Client: The target is a DUF3783 domain-containing protein from Thermococcaceae: MGKILLIGFSREEYKELKQLLKHELVCVPEYCKDWTVGSIVERKNLEGRCDWHLRKFIIMHNLTNEEIKNVIKLVKPRFKDVIFATTTPTSLTWRLEDLLQELIREDEYFKRRRFAKGPFLDIKF

The starting antibody Fv, numbered sequentially along each chain, is: VH: QVQLVQSGAEVKKPGASVKVSCKASGYTFTNAMMNWMRQAPGQGLEWMGWIILDIATPTYADKFQGRVTFTLDTSISTAYMELSRLRSDDTAVYYCARFVKDPKTLEFTSIWGQGTLVTVSS VL: DVVMTQSPLSLPVTLGQPASISCRSSQSFIQLNGKQYLHWYLQKPGQSPQLLIYEISNRASGVPDRFSGSGSGTDFTLKISRVEAEDVGVYYCMQMLVNGATFGQGTKLEIK

Computed backbone of the complex, before any changes:
Amino acid sequence: MGKILLIGFSREEYKELKQLLKHELVCVPEYCKDWTVGSIVERKNLEGRCDWHLRKFIIMHNLTNEEIKNVIKLVKPRFKDVIFATTTPTSLTWRLEDLLQELIREDEYFKRRRFAKGPFLDIKF
Amino acid sequence: QVQLVQSGAEVKKPGASVKVSCKASGYTFTNAMMNWMRQAPGQGLEWMGWIILDIATPTYADKFQGRVTFTLDTSISTAYMELSRLRSDDTAVYYCARFVKDPKTLEFTSIWGQGTLVTVSS
Amino acid sequence: DVVMTQSPLSLPVTLGQPASISCRSSQSFIQLNGKQYLHWYLQKPGQSPQLLIYEISNRASGVPDRFSGSGSGTDFTLKISRVEAEDVGVYYCMQMLVNGATFGQGTKLEIK
Repeated sequence: MGKILLIGFSREEYKELKQLLKHELVCVPEYCKDWTVGSIVERKNLEGRCDWHLRKFIIMHNLTNEEIKNVIKLVKPRFKDVIFATTTPTSLTWRLEDLLQELIREDEYFKRRRFAKGPFLDIKF
Repeated sequence: QVQLVQSGAEVKKPGASVKVSCKASGYTFTNAMMNWMRQAPGQGLEWMGWIILDIATPTYADKFQGRVTFTLDTSISTAYMELSRLRSDDTAVYYCARFVKDPKTLEFTSIWGQGTLVTVSS
Repeated sequence: DVVMTQSPLSLPVTLGQPASISCRSSQSFIQLNGKQYLHWYLQKPGQSPQLLIYEISNRASGVPDRFSGSGSGTDFTLKISRVEAEDVGVYYCMQMLVNGATFGQGTKLEIK
């Protein structure tokens, strides 16, 4: 089922997101850093804080394109510099730490090209 | 590097089950997904499903849901595909394939087993 | 479900001439990162399939540069700039999603 993984959000920011979004939100704790993304999305009850990273990530699993667009529309005005991503067939087999590093690299690439391109969104692809 | 060796050919009667093994050799069994495909004589490739090796979580193609089971024995680096309630149109070569995308280089590789012929006849 | 449709299904080619194979998906599956997980495989006679092109246009290691892939959205193309005898076999496109995968029907390439 659809899930949204959150990294880089304080407890208060998580509570705000729970009020804003209707999907299952997973505050991903630091001990999952070495887990594969697939194992994180399959785990039913993760416990802990997700504010252990300087960057903010919203990683969407098994959402429709319309749901993805809506999440970004609701979140982007309220939080700066959020990296939005979806899970993919390949990222499900990666360690979370490796995925986050790739997302940061992609984000830096798109910021250099901010005036020209379809960004992190599937809209206009 | 990694090689996949599948179990030998099998002849089965309708209604029986078959279990095909796929043993990985090399250094890494995990951090990948194992795909299962089949190919009926003279026909194209058909995807049956995959299993994420790290967590043993399978995904099955709709056509095979309820008849196929993927399992792992990580102690011997072996994946298994079991297909039950066999029919004559299940006669095919069955393949396992290890799919890996390297998170550093972003290179994708797929390594296929040699195939296992399963013949279902009365 | 997603359907992958290849054309042509049979492709006789003269040695040294170009070849082109089309693959069409019933739905577009561009991921948020802009990637599509569309791969091309060659199955030579009597062999297991081998990867040629991954993610539309990237050649797998050891694949000659006469093979190229292109496309976006629902339409994808594999091109061989100059067919050689060892290129004989059946070519498959395959699309992967987070929840499964689909092969095209295959295109049998033969030397005239």

Consultant: All structures and outcomes here are computed predictions, not laboratory measurements.

Client: The first round puts glutamine in place of the light chain's L:Leu97, which only grazes the target's Pro89. What happens?

Consultant: The ranking hardly moves, so the start remains the incumbent. Glutamine has the same marginal contact, probably leaving little to gain.

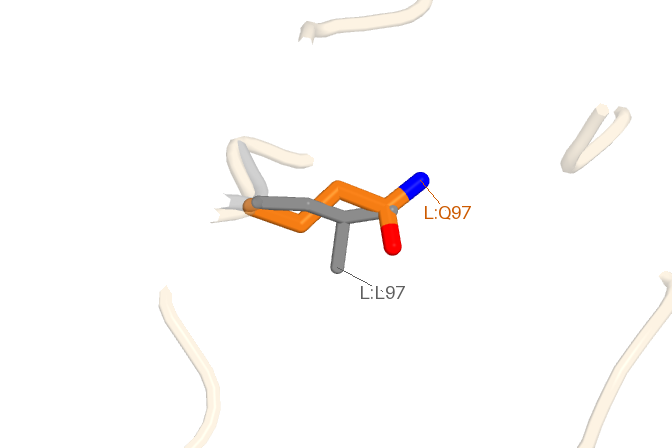
Glutamine in place of L:Leu97, with old side chains gray, new ones orange and target residues blue, though none is close enough to appear here. These views use one predicted model apiece and draw its polar contacts as dashes; a bond that most other predictions lack is treated as absent in the text.

Client: What about leucine in place of the heavy chain's H:Met33, which rests against the target's Thr93?

Consultant: Predicted affinity is higher, and this becomes the incumbent. Leucine meets the target's Pro89, whose nonpolar ring may suit a branched, less flexible side chain.

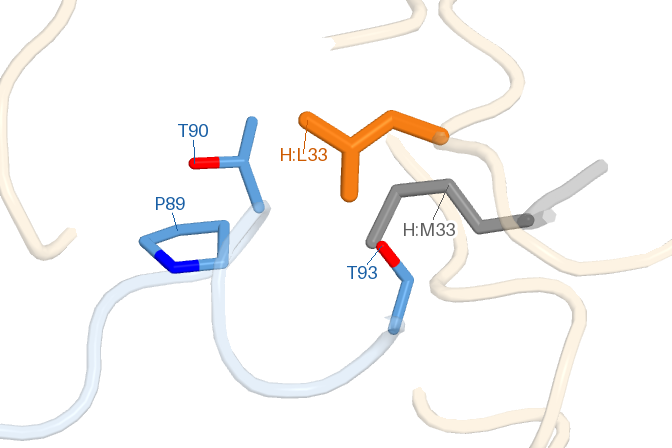
Leucine in place of H:Met33, with target Pro89, Thr90 and Thr93.

Client: And tyrosine in place of H:Asn31, which brushes target Thr36 and Thr93?

Consultant: It ranks about level and is not kept. The ring lies against Thr36, but that contact apparently adds little.

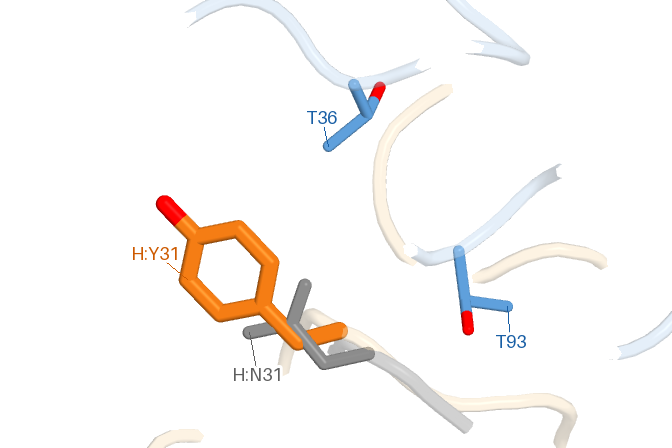
Tyrosine in place of H:Asn31, with target Thr36 and Thr93.

Client: Next come lysine in place of H:Thr57, which hydrogen-bonds to target Glu42, and phenylalanine in place of L:Gly34, which just reaches target Ile123.

Consultant: The modelled interaction gets stronger, and both are carried forward. Lysine forms a salt bridge with Glu42, while phenylalanine settles against target Thr88 and Trp94. Elsewhere, H:Phe108 gains contact with target Thr90, and L:Ser28 and L:Ile30 with target Asn65. Charge pairing or added burial could be responsible; this round cannot separate them.

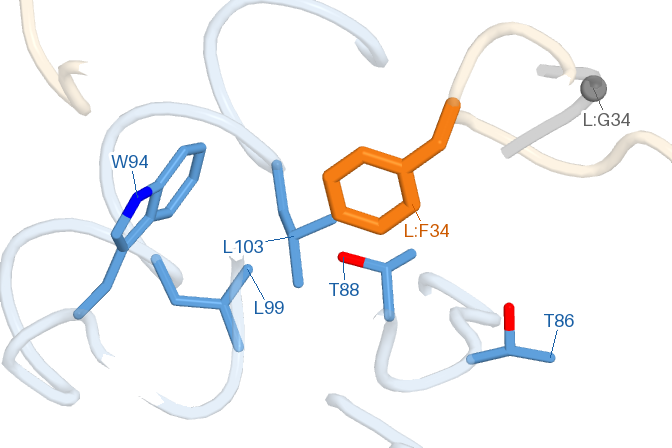
Phenylalanine in place of L:Gly34, with target residues including Thr88 and Trp94.

Client: How about leucine in place of H:Pro103, which sits against target Trp94 and Asp98, with aspartate in place of L:Asn99, which skims target Asn62?

Consultant: The pair ranks worse and is dropped. Both positions keep their contacts, and L:Leu32 even gains one with target Ile123, so contacts don't explain it. Losing proline's rigidity or adding a charge might be the cost.

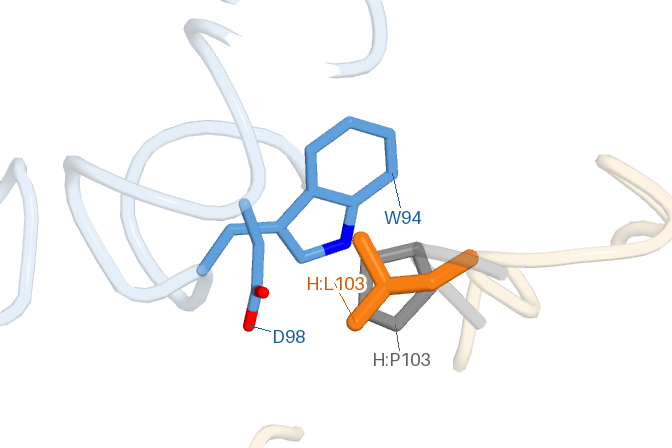
Leucine in place of H:Pro103, with target Trp94 and Asp98.

Client: Now take histidine in place of H:Phe108, which contacts target Thr90, and arginine in place of L:Tyr37, which lies along target Thr88, Pro89 and Thr90 and hydrogen-bonds to both threonines.

Consultant: Predicted affinity is about the same, so the incumbent stays. Histidine has no lasting target contact, arginine only grazes target Asp122, and L:Leu32 picks up target Ile123. The contacts leave unexplained why these losses cost so little.

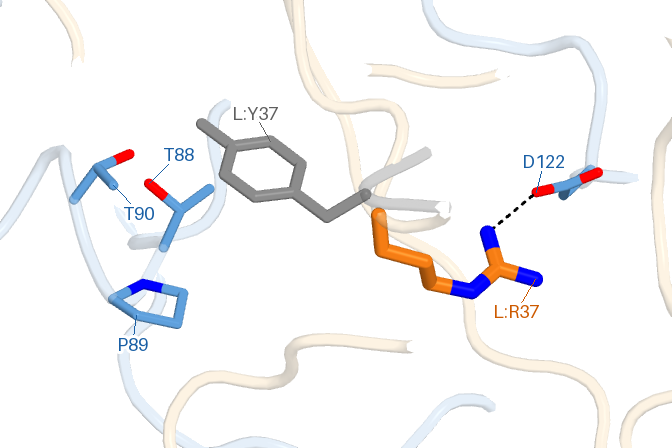
Arginine in place of L:Tyr37, with target Thr88, Pro89, Thr90 and Asp122.

Client: What of glycine in place of H:Ala32, which is in faint contact with target Thr93?

Consultant: The calculation has no real preference, and alanine stays. Glycine is equally peripheral. H:Asp54 gains a hydrogen bond to target Thr36 while H:Ile52 leaves target Leu92, perhaps an even trade.

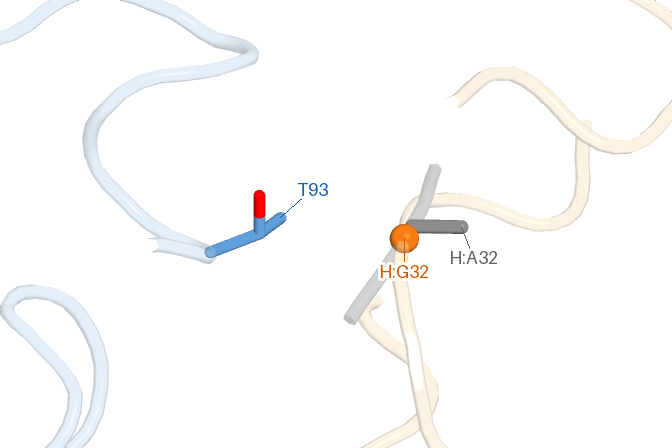
Glycine in place of H:Ala32, with target Thr93.

Client: H:Lys101 lies against target Thr90 and Trp94, with a backbone hydrogen bond to the latter. What does phenylalanine in its place do?

Consultant: That variant is expected to be a far weaker binder and is discarded. The backbone bond and Thr90 contact survive, but packing against Trp94 goes. H:Ile52 also loses target Leu92, and H:Phe108 loses Thr90. Lysine's slender, flexible chain probably fits along the tryptophan where a rigid ring cannot.

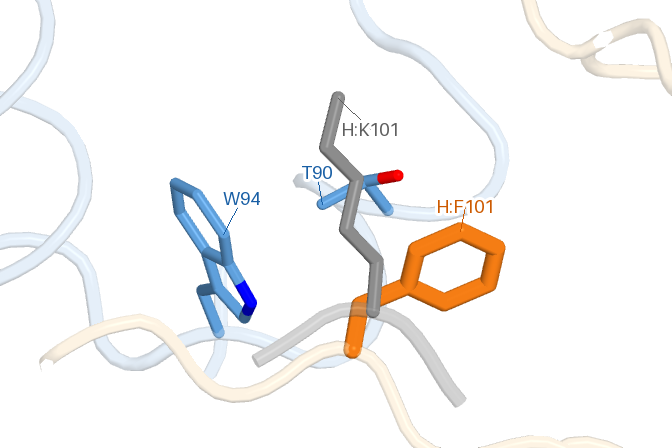
Phenylalanine in place of H:Lys101, with target Thr90 and Trp94.

Client: And proline in place of H:Trp50, which contacts target Pro89, together with histidine in place of H:Leu106, which rests on target Trp94 and Glu102?

Consultant: The calculation strongly disfavors them, so neither is kept. Proline makes no stable target contact, and histidine trades leucine's packing for a hydrogen bond to target Arg105. Two nonpolar contacts vanish, and proline may distort the antibody's backbone, but either mutation could dominate.

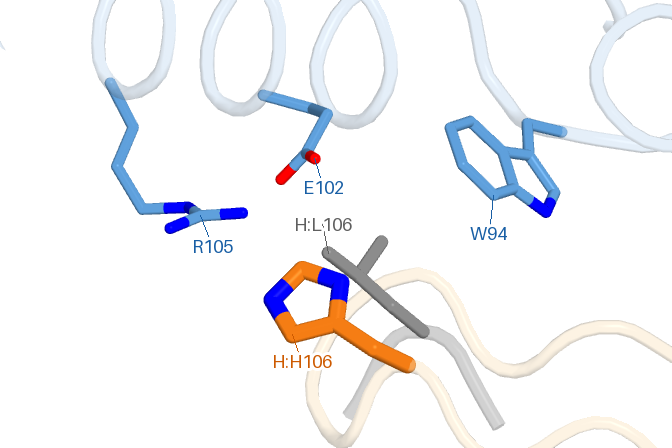
Histidine in place of H:Leu106, with target Trp94, Glu102 and Arg105.

Client: What about glycine in place of L:Leu97, the residue at the fringe of target Pro89?

Consultant: Predicted affinity is lower, and leucine stays. The faint contact persists, so it offers no explanation. Since glutamine is tolerated here, glycine may make the loop too flexible.

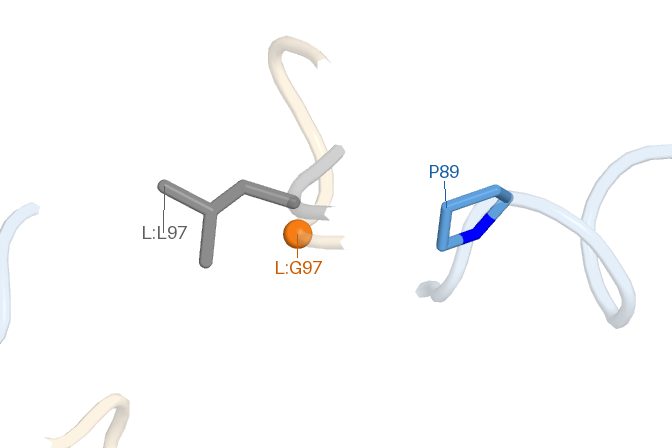
Glycine in place of L:Leu97, with target Pro89.

Client: Next is threonine in place of L:Ile30, which nestles against target Asn65, Ile68 and Lys69.

Consultant: The modelled interaction gets weaker, so the incumbent holds. Threonine keeps no consistent contact, and L:Tyr37 loses target Pro89, although L:Leu32 and L:Phe34 gain target Ile123 and Phe120, respectively. The smaller, polar side chain probably cannot cover the helical patch that isoleucine does.

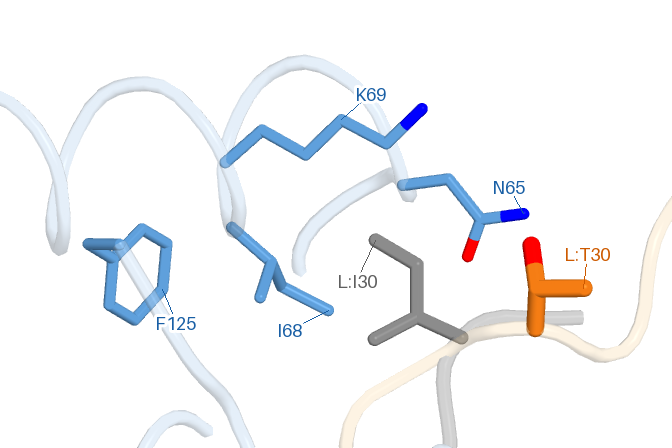
Threonine in place of L:Ile30, with target Asn65, Ile68, Lys69 and Phe125.

Client: Consider glycine in place of L:Phe34, which contacts target Thr88 and Trp94, plus glutamate in place of L:Tyr37, which covers target Pro89 and hydrogen-bonds to Thr88 and Thr90.

Consultant: This ranks better and becomes the incumbent. Glycine, the starting residue, makes a backbone hydrogen bond to target Glu106. Glutamate gives up Pro89 but bonds to both threonines. A carboxylate suits their hydroxyls, and glycine may let the loop settle, though neither mutation can be credited alone.

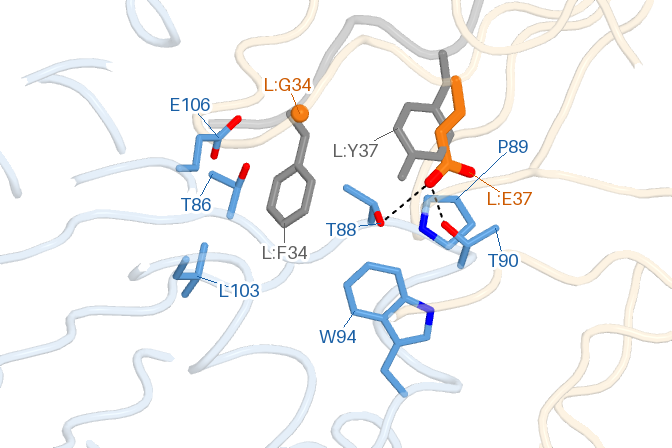
Glutamate in place of L:Tyr37 and glycine in place of L:Phe34, with target residues including Thr88, Thr90 and Glu106.

Client: What follows from threonine in place of H:Ile52, which touches target Leu92, and isoleucine in place of L:Met96, which touches target Pro89?

Consultant: A weaker binder is expected, and both are dropped. Isoleucine still meets Pro89, but threonine loses hold of the target. H:Ile55 also leaves target Gly38, while H:Asp54 gains a hydrogen bond to target Thr36. Lost hydrophobic contact with Leu92 is a plausible cause, though not an isolated one.

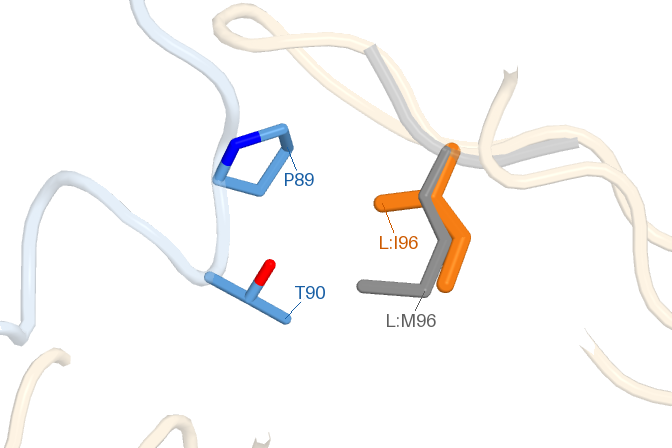
Isoleucine in place of L:Met96, with target Pro89 and Thr90.

Client: And valine in place of L:Leu32, which sits among target Ile68, Ile72, Phe84, Ala85 and Thr86?

Consultant: The ranking is essentially unchanged, and leucine stays. Valine misses both isoleucines but keeps the other three contacts and the backbone hydrogen bond to Thr86. Holding that strand may matter more than reaching the helix.

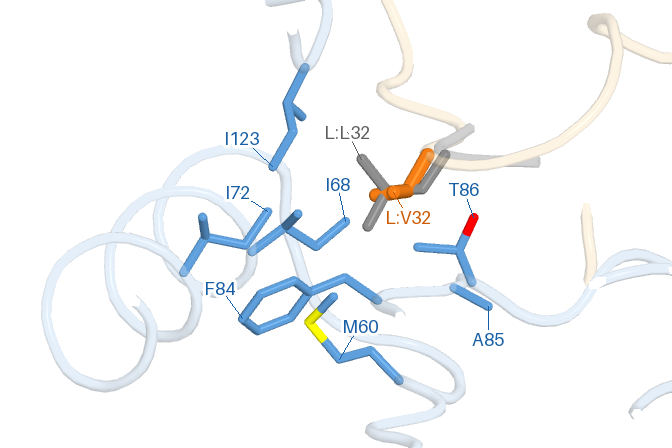
Valine in place of L:Leu32, with target residues including Ile68, Ile72, Phe84 and Thr86.

Client: How about serine in place of H:Asn31, which now skirts target Thr36, Thr93 and Arg95?

Consultant: Predicted affinity holds steady, so it isn't adopted. Serine only brushes Thr93. With tyrosine also neutral, this position seems to contribute little.

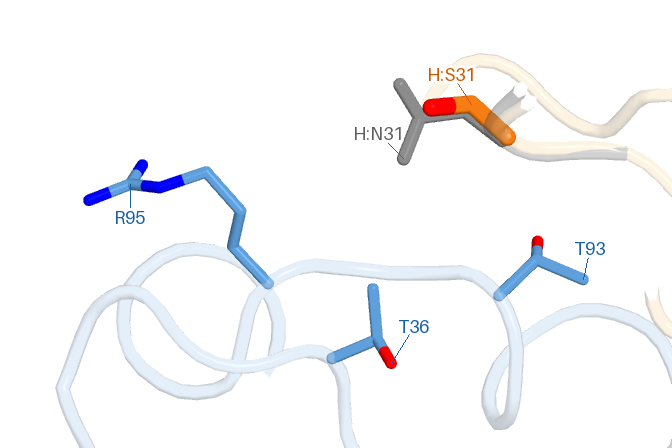
Serine in place of H:Asn31, with target Thr36, Thr93 and Arg95.

Client: And glutamate in place of H:Asp102, which scarcely reaches target Trp94?

Consultant: It roughly ties with the incumbent, which stays. Charge and marginal contact are both preserved, so the extra length likely changes little.

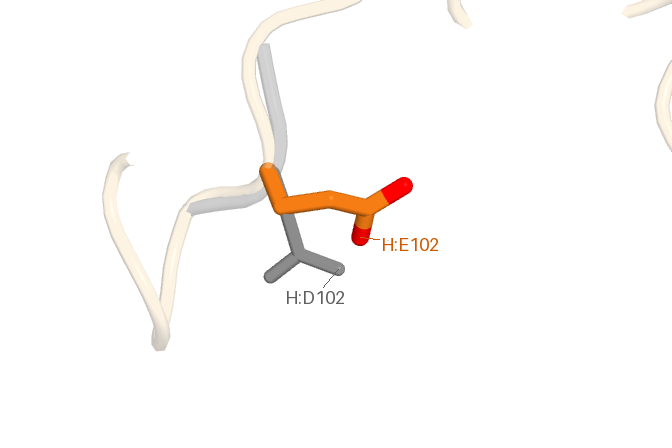
Glutamate in place of H:Asp102, with no target residue near enough to show.

Client: What about tyrosine in place of H:Ala32, at the edge of target Thr93?

Consultant: The modelled interaction is about as strong, and alanine remains. Tyrosine still only grazes Thr93. H:Asn31 gains contact there and L:Glu37 bonds to the backbone of target Thr90, while H:Lys57 loses packing against target Glu42. These shifts may cancel.

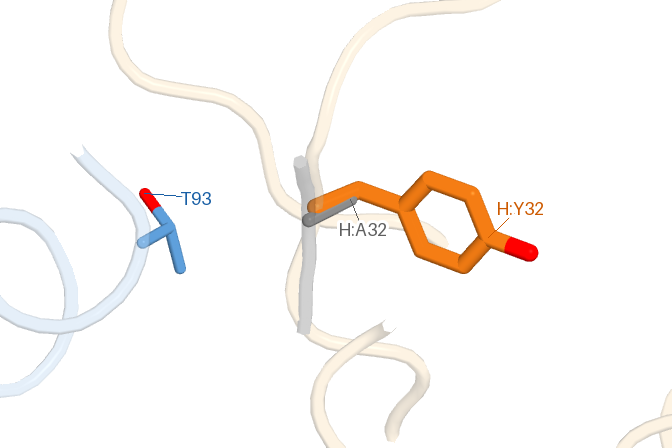
Tyrosine in place of H:Ala32, with target Thr93.

Client: Which design is best overall?

Consultant: The incumbent from round twelve, which ranks far better than the start and has a confidently predicted interface. It carries leucine in place of H:Met33, lysine in place of H:Thr57 and glutamate in place of L:Tyr37: VH: QVQLVQSGAEVKKPGASVKVSCKASGYTFTNALMNWMRQAPGQGLEWMGWIILDIAKPTYADKFQGRVTFTLDTSISTAYMELSRLRSDDTAVYYCARFVKDPKTLEFTSIWGQGTLVTVSS VL: DVVMTQSPLSLPVTLGQPASISCRSSQSFIQLNGKQELHWYLQKPGQSPQLLIYEISNRASGVPDRFSGSGSGTDFTLKISRVEAEDVGVYYCMQMLVNGATFGQGTKLEIK

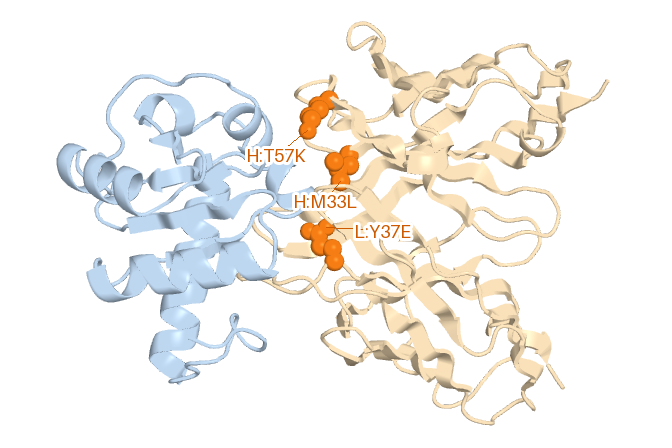
The final complex, with the target pale blue, the binder pale orange and side chains that differ from the start as orange spheres.

Client: So what does this target want from a binder?

Consultant: The predictions favor nonpolar cover over the target's stretch from Pro89 to Trp94: H:Leu33, H:Trp50 and L:Met96 on Pro89, H:Ile52 on Leu92, and H:Pro103, H:Leu106 and the flexible chain of H:Lys101 on Trp94. They also favor hydrophobic L:Ile30 against the target helix around Ile68, and accept leucine or valine at L:32 beside the strand from Phe84 to Thr86.

The best-ranked design adds polar partners: H:Lys57 for target Glu42, H:Lys104 for target Asp98, and L:Glu37 for target Thr88 and Thr90. Single mutations support H:Leu33, H:Lys101 and L:Ile30 most directly; the other preferences rest on paired mutations or contacts alone.

The calculation argues against phenylalanine at H:101, threonine at L:30, glycine at L:97, and stripping the packing from H:50 and H:106 together. The mutations tried at the peripheral H:31, H:32 and H:102 make little predicted difference.